# Shaping a nanobody against an Aha1-like domain

The target, an Activator of Hsp90 ATPase homologue 1/2-like C-terminal domain-containing protein: MTINAPVQDVWTTMLNEATYREWTSVFGESSYEGDWNQGSEIRFLGHDGDGSVAGMIATVEENRPNELISLRYTGQVVNGEDDTTSEAAKAFMGSHEKYAFSEFQGATTVDVELDSEDEFVAMFDDAWPPALEKLKEIVETRN

The starting nanobody: DVQLQASGGGSVQAGGSLRLSCVASQNIDRFLFMGWYRQVPGSQRERVALITKTRIKYAGSVEGRFTISRDNAKNSIYLQMNNLKPEDSAVYYCRAFRWVDYWGQGTQVTVSS

Structure prediction before any mutation:
């Protein structure tokens, strides 16, 4: 995905909490708790069909500003509580997600990769293209 | 909580057909993927078919014989199984995922030669 904006603008818009909620809204209601600092724990949260808090837990393995975010998934959130031990949590545990950024002539290319089981990769391939189109729209229309 | 009820299993002779159904207790539009899996005692579960918002995938061993479909109005997915073989005999489970992983109870399919 190529966005007609400098990499610093793309990076900031992608990771900022308020704009994060905007561009990820194509997945449904989504937010995060934590921070993007290397080594930090971050939770990606939404709501299940009964209104309970649900989500995914990750560790920020690598943060190279304006270049790379690398996440390792370590569990899930079920009914507002962390789950790192169930078979469902273990199925996604150890998956890696990467956001790679490169700038050329004032435009930024964003590459997103998921190393996980085929089911999650297929879901990811459905969800990321429309989300990145929304990110592009936000960055390009708001200086 | 989501409940998944799989049904439609039974006994058939090789070359026969069966149609499995999986009914969800909630609207299936909420799920990011659903699928059918099967398990023979003593083995790990095997993915048979996967359906996402835009994609359908099959295991190589069933491609061309099995068809997964979705009916949002009935909160159901189906597995049409044609040209069944004895090696298709297993307990078939449906699965659904949104933030949490849900599994059905399973339905037995037995194919005799």
């Amino acid at each position: 995905m190529t966005i007609n904006a400098p990499v610093q603008d793309v990076w900031t818009t992608m990771l900022n909490e308020a704009t994060y909620r905007e561009w990820t809204s194509v997945f449904g209601e989504s937010s995060y708790e934590g921070d993007w600092n290397q080594g930090s724990e971050i939770r990606f949260l939404g709501h299940d069909g009964d209104g309970s808090v649900a989500g995914m837990i990750a560790t920020v393995e690598e943060n190279r500003p304006n270049e790379l975010i690398s996440l390792r998934y370590t569990g899930q959130v079920v009914n507002g509580e962390d789950d790192t031990t169930s078979e469902a949590a273990k199925a996604f545990m150890g998956s890696h997600e990467k956001y790679a950024f490169s700038e050329f002539q004032g435009a930024t290319t964003v590459d997103v990769e998921l190393d996980s089981e085929d089911e999650f990769v297929a879901m990811f391939d459905d969800a990321w293209p429309p989300a990145l189109e929304k990110l592009k729209e936000i960055v390009e229309t708001r200086n | 909580d989501v409940q998944l009820q799989a049904s439609g299993g039974g006994s058939v002779q090789a070359g026969g057909s069966l149609r499995l159904s999986c009914v969800a207790s909630q609207n299936i539009d909420r799920f990011l993927f659903m699928g059918w899996y099967r398990q023979v005692p003593g083995s790990q579960r095997e993915r048979v078919a996967l359906i996402t918002k835009t994609r359908i995938k099959y295991a190589g061993s069933v491609e061309g014989r099995f068809t997964i479909s979705r009916d949002n109005a009935k909160n159901s997915i189906y597995l049409q199984m044609n040209n069944l073989k004895p090696e298709d005999s297993a307990v078939y489970y449906c699965r659904a995922f949104r933030w949490v992983d849900y599994w059905g109870q399973g339905t037995q399919v037995t194919v005799s030669s």

Numbering runs sequentially along each chain, without an antibody scheme. Every structure and binding outcome here is computed, and none is measured.

The site includes an acidic helix, where target Glu119 and Asp126 accompany nonpolar Phe120 and Met123. Nearby are strands bearing Met56, Gln76 and Val78, and a turn around Gly49. The nanobody meets this surface with its framework and its binding loops, CDR1 to CDR3. Each design modifies the running best, initially the starting sequence.

## The binding loops and the acidic helix

With T52R/W99Y, predicted binding is reduced. Binder Thr52 originally hydrogen-bonds to target Asp126, while Trp99 lies against target Gly46, Ala54 and Gly55, whose minimal side chains may suit a broad ring. The variant cannot be placed reliably, and neither replacement is kept.

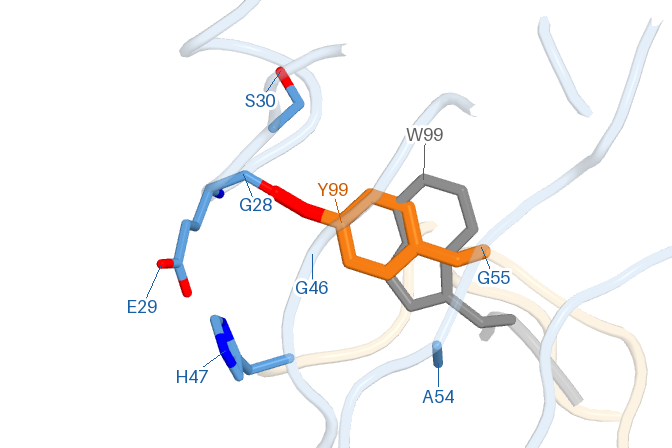
W99Y, with the old side chain gray, the new one orange, and target residues including Gly46, Ala54 and Gly55 blue. Only one of the repeated predictions is pictured each time, with dashes for its possible hydrogen bonds; a bond that most other predictions lack is treated as absent in the text.

Q26Y/L32N/R55K is predicted to bind more tightly and becomes the running best. Binder Tyr26 rests against target Gly49, which glutamine only grazed. Asn32 retains contact with target Met123, and Lys55 preserves the salt bridge to target Asp126. The added packing may contribute, but no replacement is isolated.

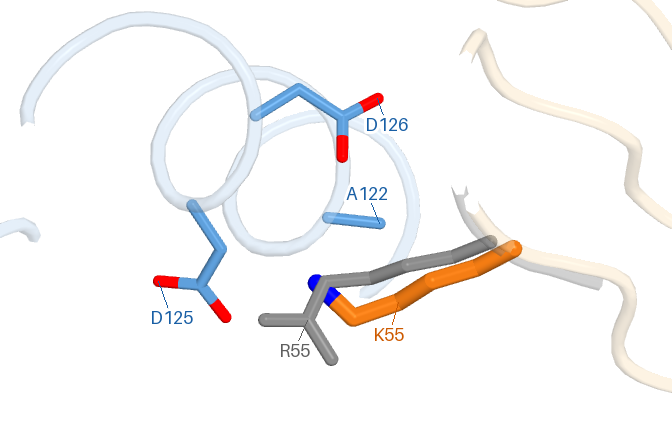
R55K beside target Ala122, Asp125 and Asp126.

T52R/D101V is computed to be strongly unfavorable. It replaces the threonine bonded to target Asp126 and an aspartate touching target Ala88. Without a dependable model of the new complex, the cause stays open.

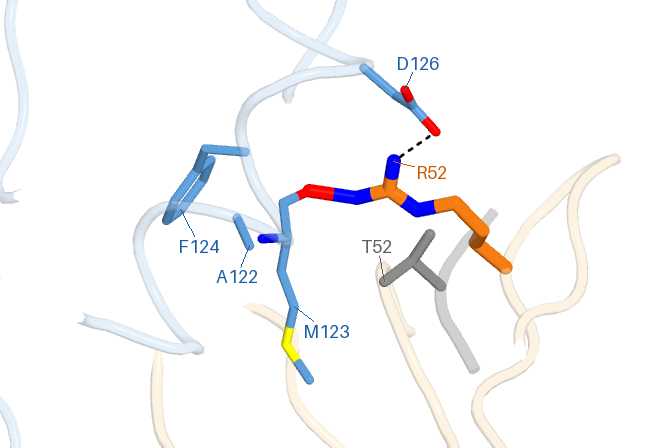
T52R near target Ala122, Met123 and Asp126.

The modelled interface improves with V100A/D101V, and both replacements are carried forward. Binder position 100 trades contact with target Val78 for Gln76. Val101 keeps target Ala88, reaches Phe120 and forms a backbone hydrogen bond to Gln76. Plausibly, the smaller alanine lets its newly nonpolar neighbor settle into this hydrophobic patch.

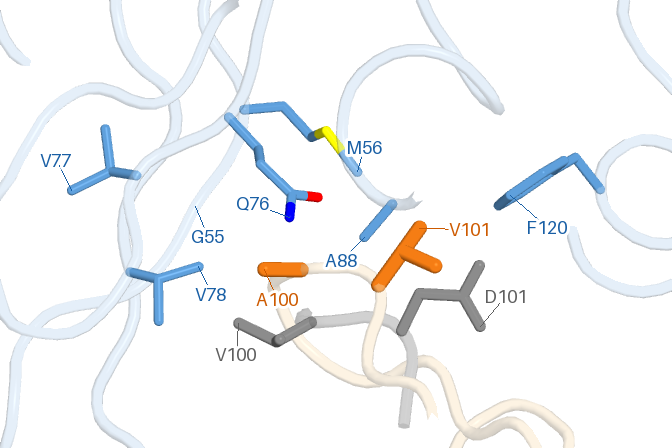
V100A/D101V among target Gln76, Val78, Ala88 and Phe120.

T54R/V101I is expected to hurt binding. Binder Arg54 still touches target Asp126 but lacks threonine's hydrogen bond, while Ile101 adds contacts with target Met56 and Phe92. The lost bond or crowding at 101 could be responsible; extra contacts need not mean a better fit.

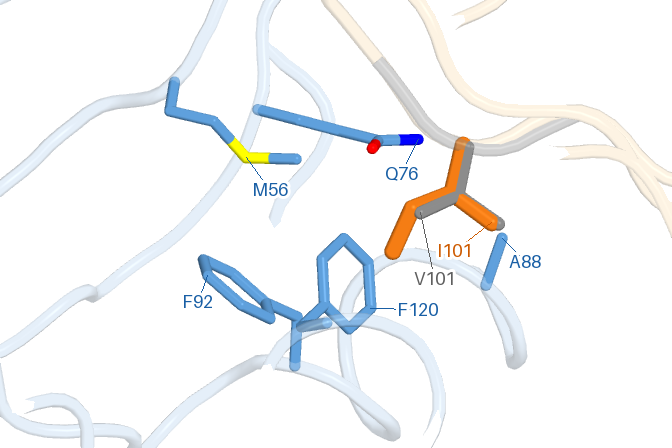
V101I with target Met56, Ala88, Phe92 and Phe120.

## The nonpolar face and its polar borders

Predicted binding is greatly reduced by F97P/Y102D. In the running best, Phe97 nestles among target Met56, Phe120 and Met123, and Tyr102 hydrogen-bonds to target Asp48 while touching Val78. The variant's placement is uncertain, but proline constrains the backbone, both aromatic rings are gone, and aspartate could repel target Asp48.

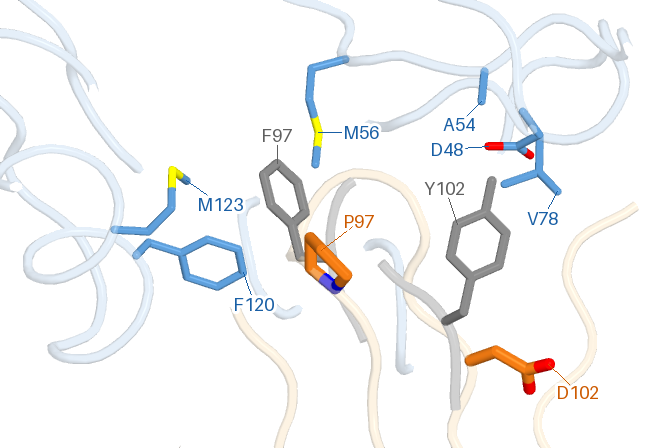
F97P/Y102D laid onto the earlier design's pose, with target Asp48, Met56, Val78 and Phe120.

Y26Q/T52R is computed to be favorable, giving a new running best. The restored Gln26 gives up tyrosine's hydrogen bond to target Asp48 and makes one to the Gly49 backbone. Arg52 replaces threonine's hydrogen bond to target Asp126 with a salt bridge, as binder Thr54 lets go of that residue. Arginine is thus acceptable at 52, suggesting that its earlier setbacks depend on the accompanying sequence.

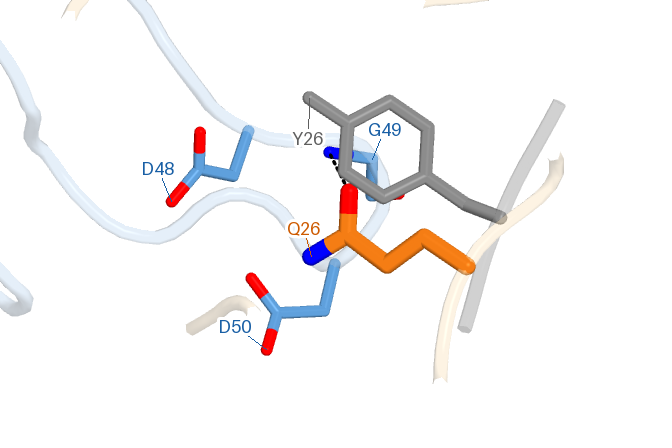
Y26Q alongside target Asp48, Gly49 and Asp50.

R98K/Y102V is predicted to bind far more weakly. Binder Arg98 had donated a hydrogen bond to the backbone of target Phe27, which the shorter lysine might miss. Valine cannot reproduce Tyr102's bond to target Asp48. No trustworthy arrangement emerges to distinguish these possibilities.

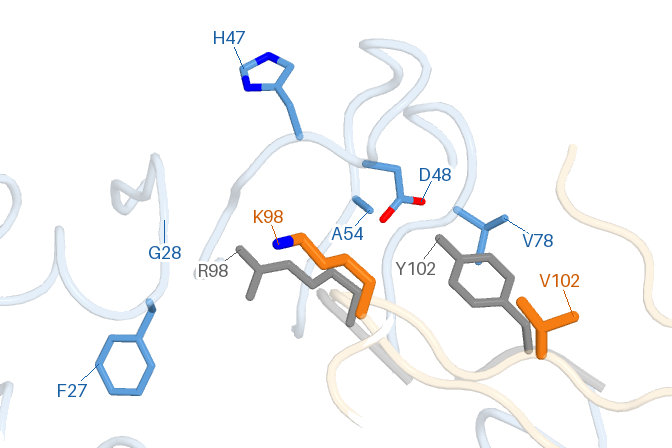
R98K/Y102V with target Phe27, Asp48 and Val78.

Under F33I/R52I/F97P, the modelled interface deteriorates sharply. The binder gives up Phe33's ring against target Glu119 and Phe120, Arg52's charge opposite target Asp126, and Phe97's ring on the nonpolar face. The new contacts cannot be established, and any of these losses could matter.

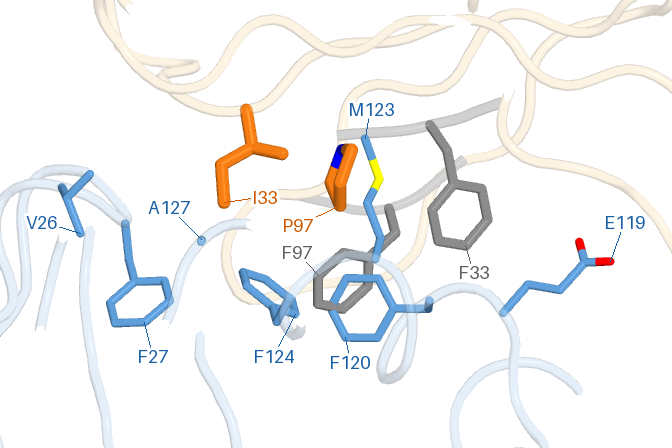
F33I/F97P near target Glu119, Phe120 and Met123.

## Charged contacts across the site

R52H/R95L is expected to hurt binding considerably. Binder His52 touches target Met123 instead of pairing with Asp126. Leu95 has no lasting contact, whereas arginine formed salt bridges to target Glu117 and Glu119 and leaned on Phe120. Removing positive charge opposite this acidic surface is a likely cause.

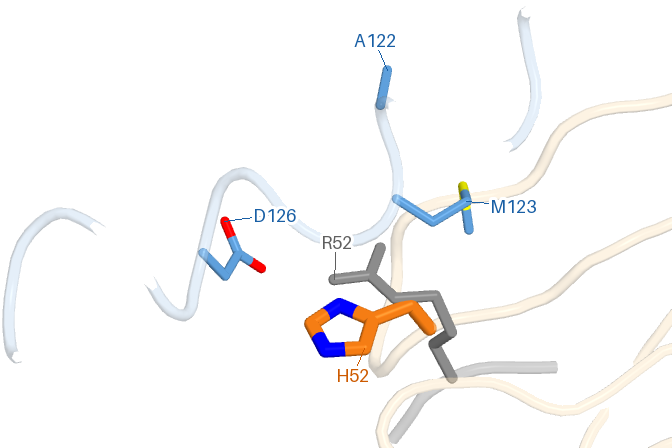
R52H beside target Ala122, Met123 and Asp126.

For F33L/R95K/V101I, predicted binding is reduced. Binder Lys95 keeps the salt bridge to target Glu119 but loses Glu117, and Ile101 retains the backbone bond to target Gln76. None of the replaced positions still touches target Phe120, so individually modest changes may together loosen the packing around that ring.

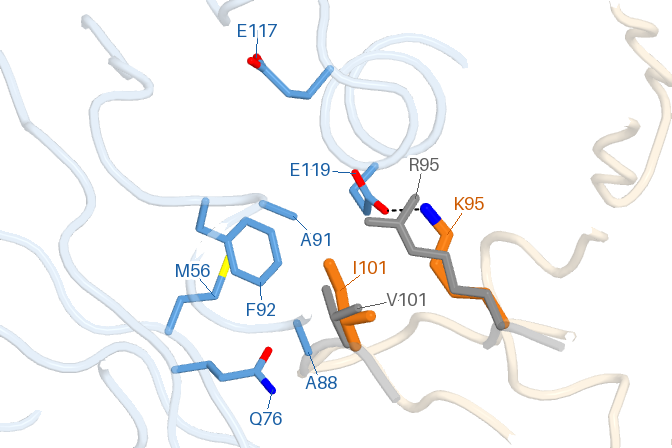
R95K/V101I with target Gln76, Phe92, Glu117 and Glu119.

F33L/R52K is computed to be highly unfavorable. Binder Leu33 shifts from target Glu119 and Phe120 to Ala122 and Met123. Lys52 keeps the pairing with target Asp126 and adds Asp125, but salt bridges from binder Arg47 to target Glu119 and from binder Arg95 to target Glu117 disappear. The local gain seems to come at the expense of contacts farther along the helix.

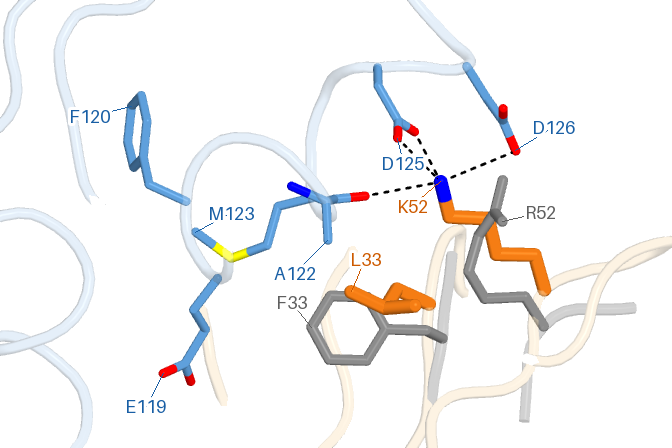
F33L/R52K along target Glu119, Phe120, Asp125 and Asp126.

Much weaker binding is predicted for F97H/Y102R. Histidine brings polarity to a binder position that faced target Met56, Phe92, Phe120 and Met123. Arginine might in principle pair with target Asp48, tyrosine's former partner, but no reliable complex supports that idea.

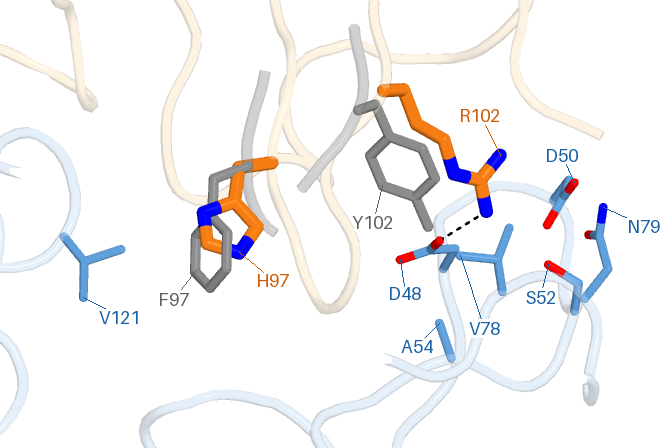
F97H/Y102R near target Asp48, Asp50 and Val78.

## The CDR1 edge and the Gln76 patch

I28V/R30D is expected to help binding and becomes the running best. Binder position 28 has no steady target contact before or after, and Asp30 drops arginine's contact with target Gly49. The contacts do not explain this gain.

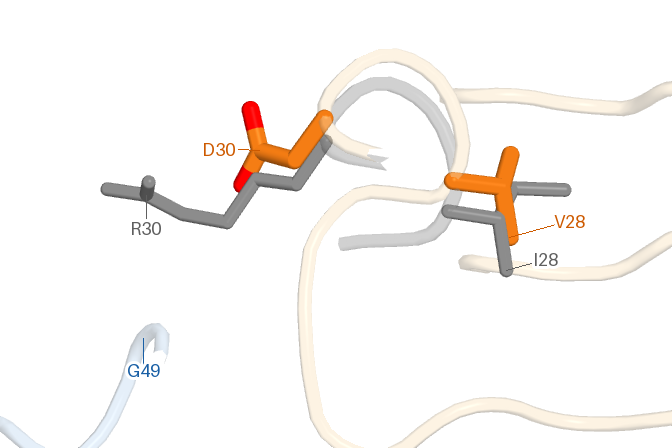
I28V/R30D with target Gly49.

The modelled interface deteriorates markedly with D30S/V101L. Binder position 30 remains without a stable partner. Leu101 holds the backbone bond to target Gln76 but exchanges Phe120 for Phe92. Binder Arg95 also loses target Glu117 and Phe120, and Arg98 loses its bond to target Phe27. The larger leucine may displace CDR3, although serine's role cannot be separated.

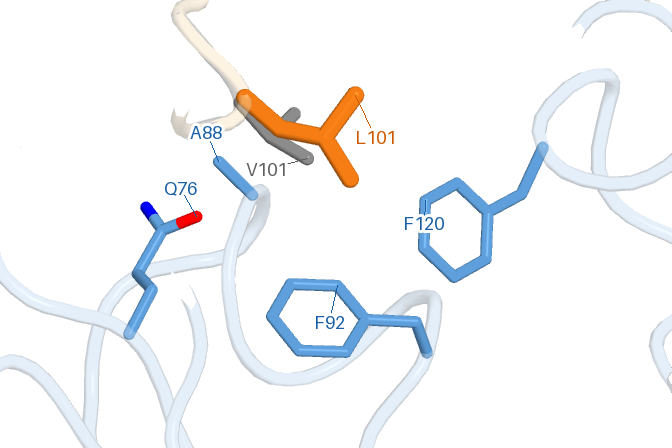
V101L among target Gln76, Ala88, Phe92 and Phe120.

R95Y/A100V is predicted to bind much more weakly. Tyrosine cannot supply Arg95's salt bridges to target Glu117 and Glu119, and valine adds bulk where Ala100 meets target Gln76. Either could matter, as the variant's position on the target is unresolved.

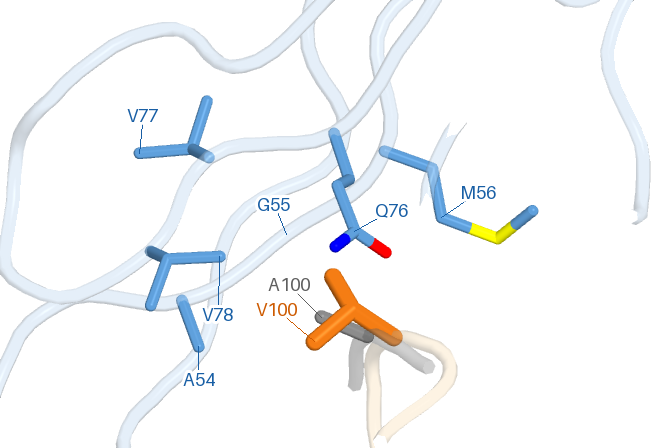
A100V near target Met56, Gln76 and Val78.

With V28I/A100V, predicted binding is greatly reduced. Binder Val28 had no persistent contact, Ala100 touched target Gln76, and the variant cannot be positioned with confidence. Since earlier running bests tolerate Ile28, suspicion falls on Val100. It is accommodated beside the original Asp101, but every design with valine at both 100 and 101 fares poorly, hinting that these branched neighbors fit badly together.

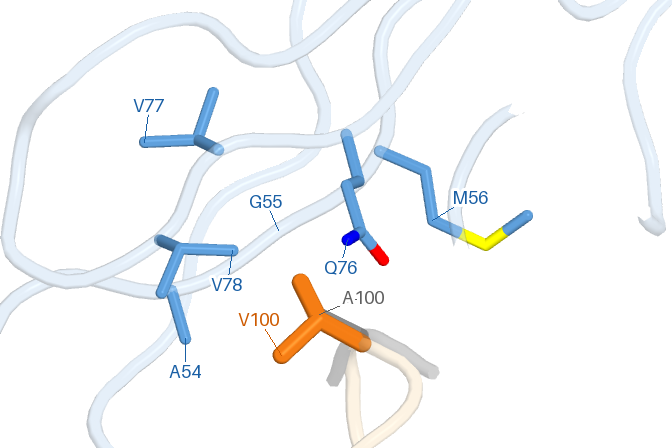
A100V beside target Gln76, Val77 and Val78.

## The interface as a whole

The overall best design: DVQLQASGGGSVQAGGSLRLSCVASQNVDDFNFMGWYRQVPGSQRERVALIRKTKIKYAGSVEGRFTISRDNAKNSIYLQMNNLKPEDSAVYYCRAFRWAVYWGQGTQVTVSS

It carries I28V/R30D/L32N/T52R/R55K/V100A/D101V, with position 26 back at glutamine. Its interface is confidently modelled, and it is predicted to bind far more tightly than the start.

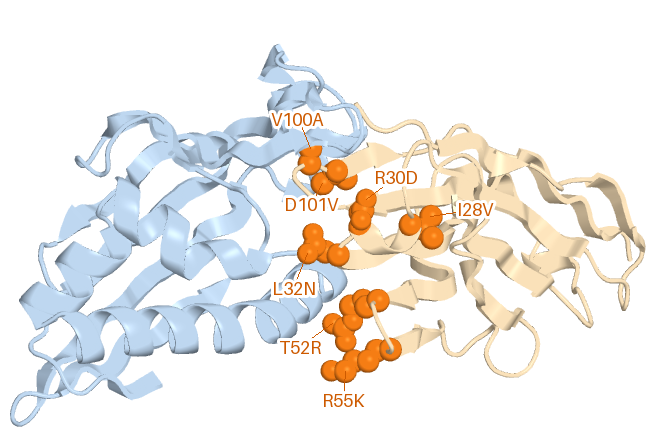
The final complex, with the target pale blue, the binder pale orange, and side chains that differ from the start as orange spheres.

The predictions favor positive charge facing the acidic helix: binder Arg95 at target Glu117 and Glu119, Arg47 at target Glu119, and Arg52 and Lys55 at target Asp126. Around target Phe120, they favor the binder's aromatic Phe33 and Phe97 and a compact, nonpolar Val101, preceded by a small Ala100. The preferred binder also retains Trp99's broad ring over target Gly46 and Ala54, Arg98's bond to the target Phe27 backbone, and Tyr102's bond to target Asp48.

The predictions argue against removing the charge at binder 52 or 95, replacing those aromatic residues, enlarging Val101, or pairing valines at 100 and 101. Even lysine for arginine at 52, 95 or 98 appears only in designs with reduced predicted binding. Because every design combines replacements, these preferences are inferences about side chains working together.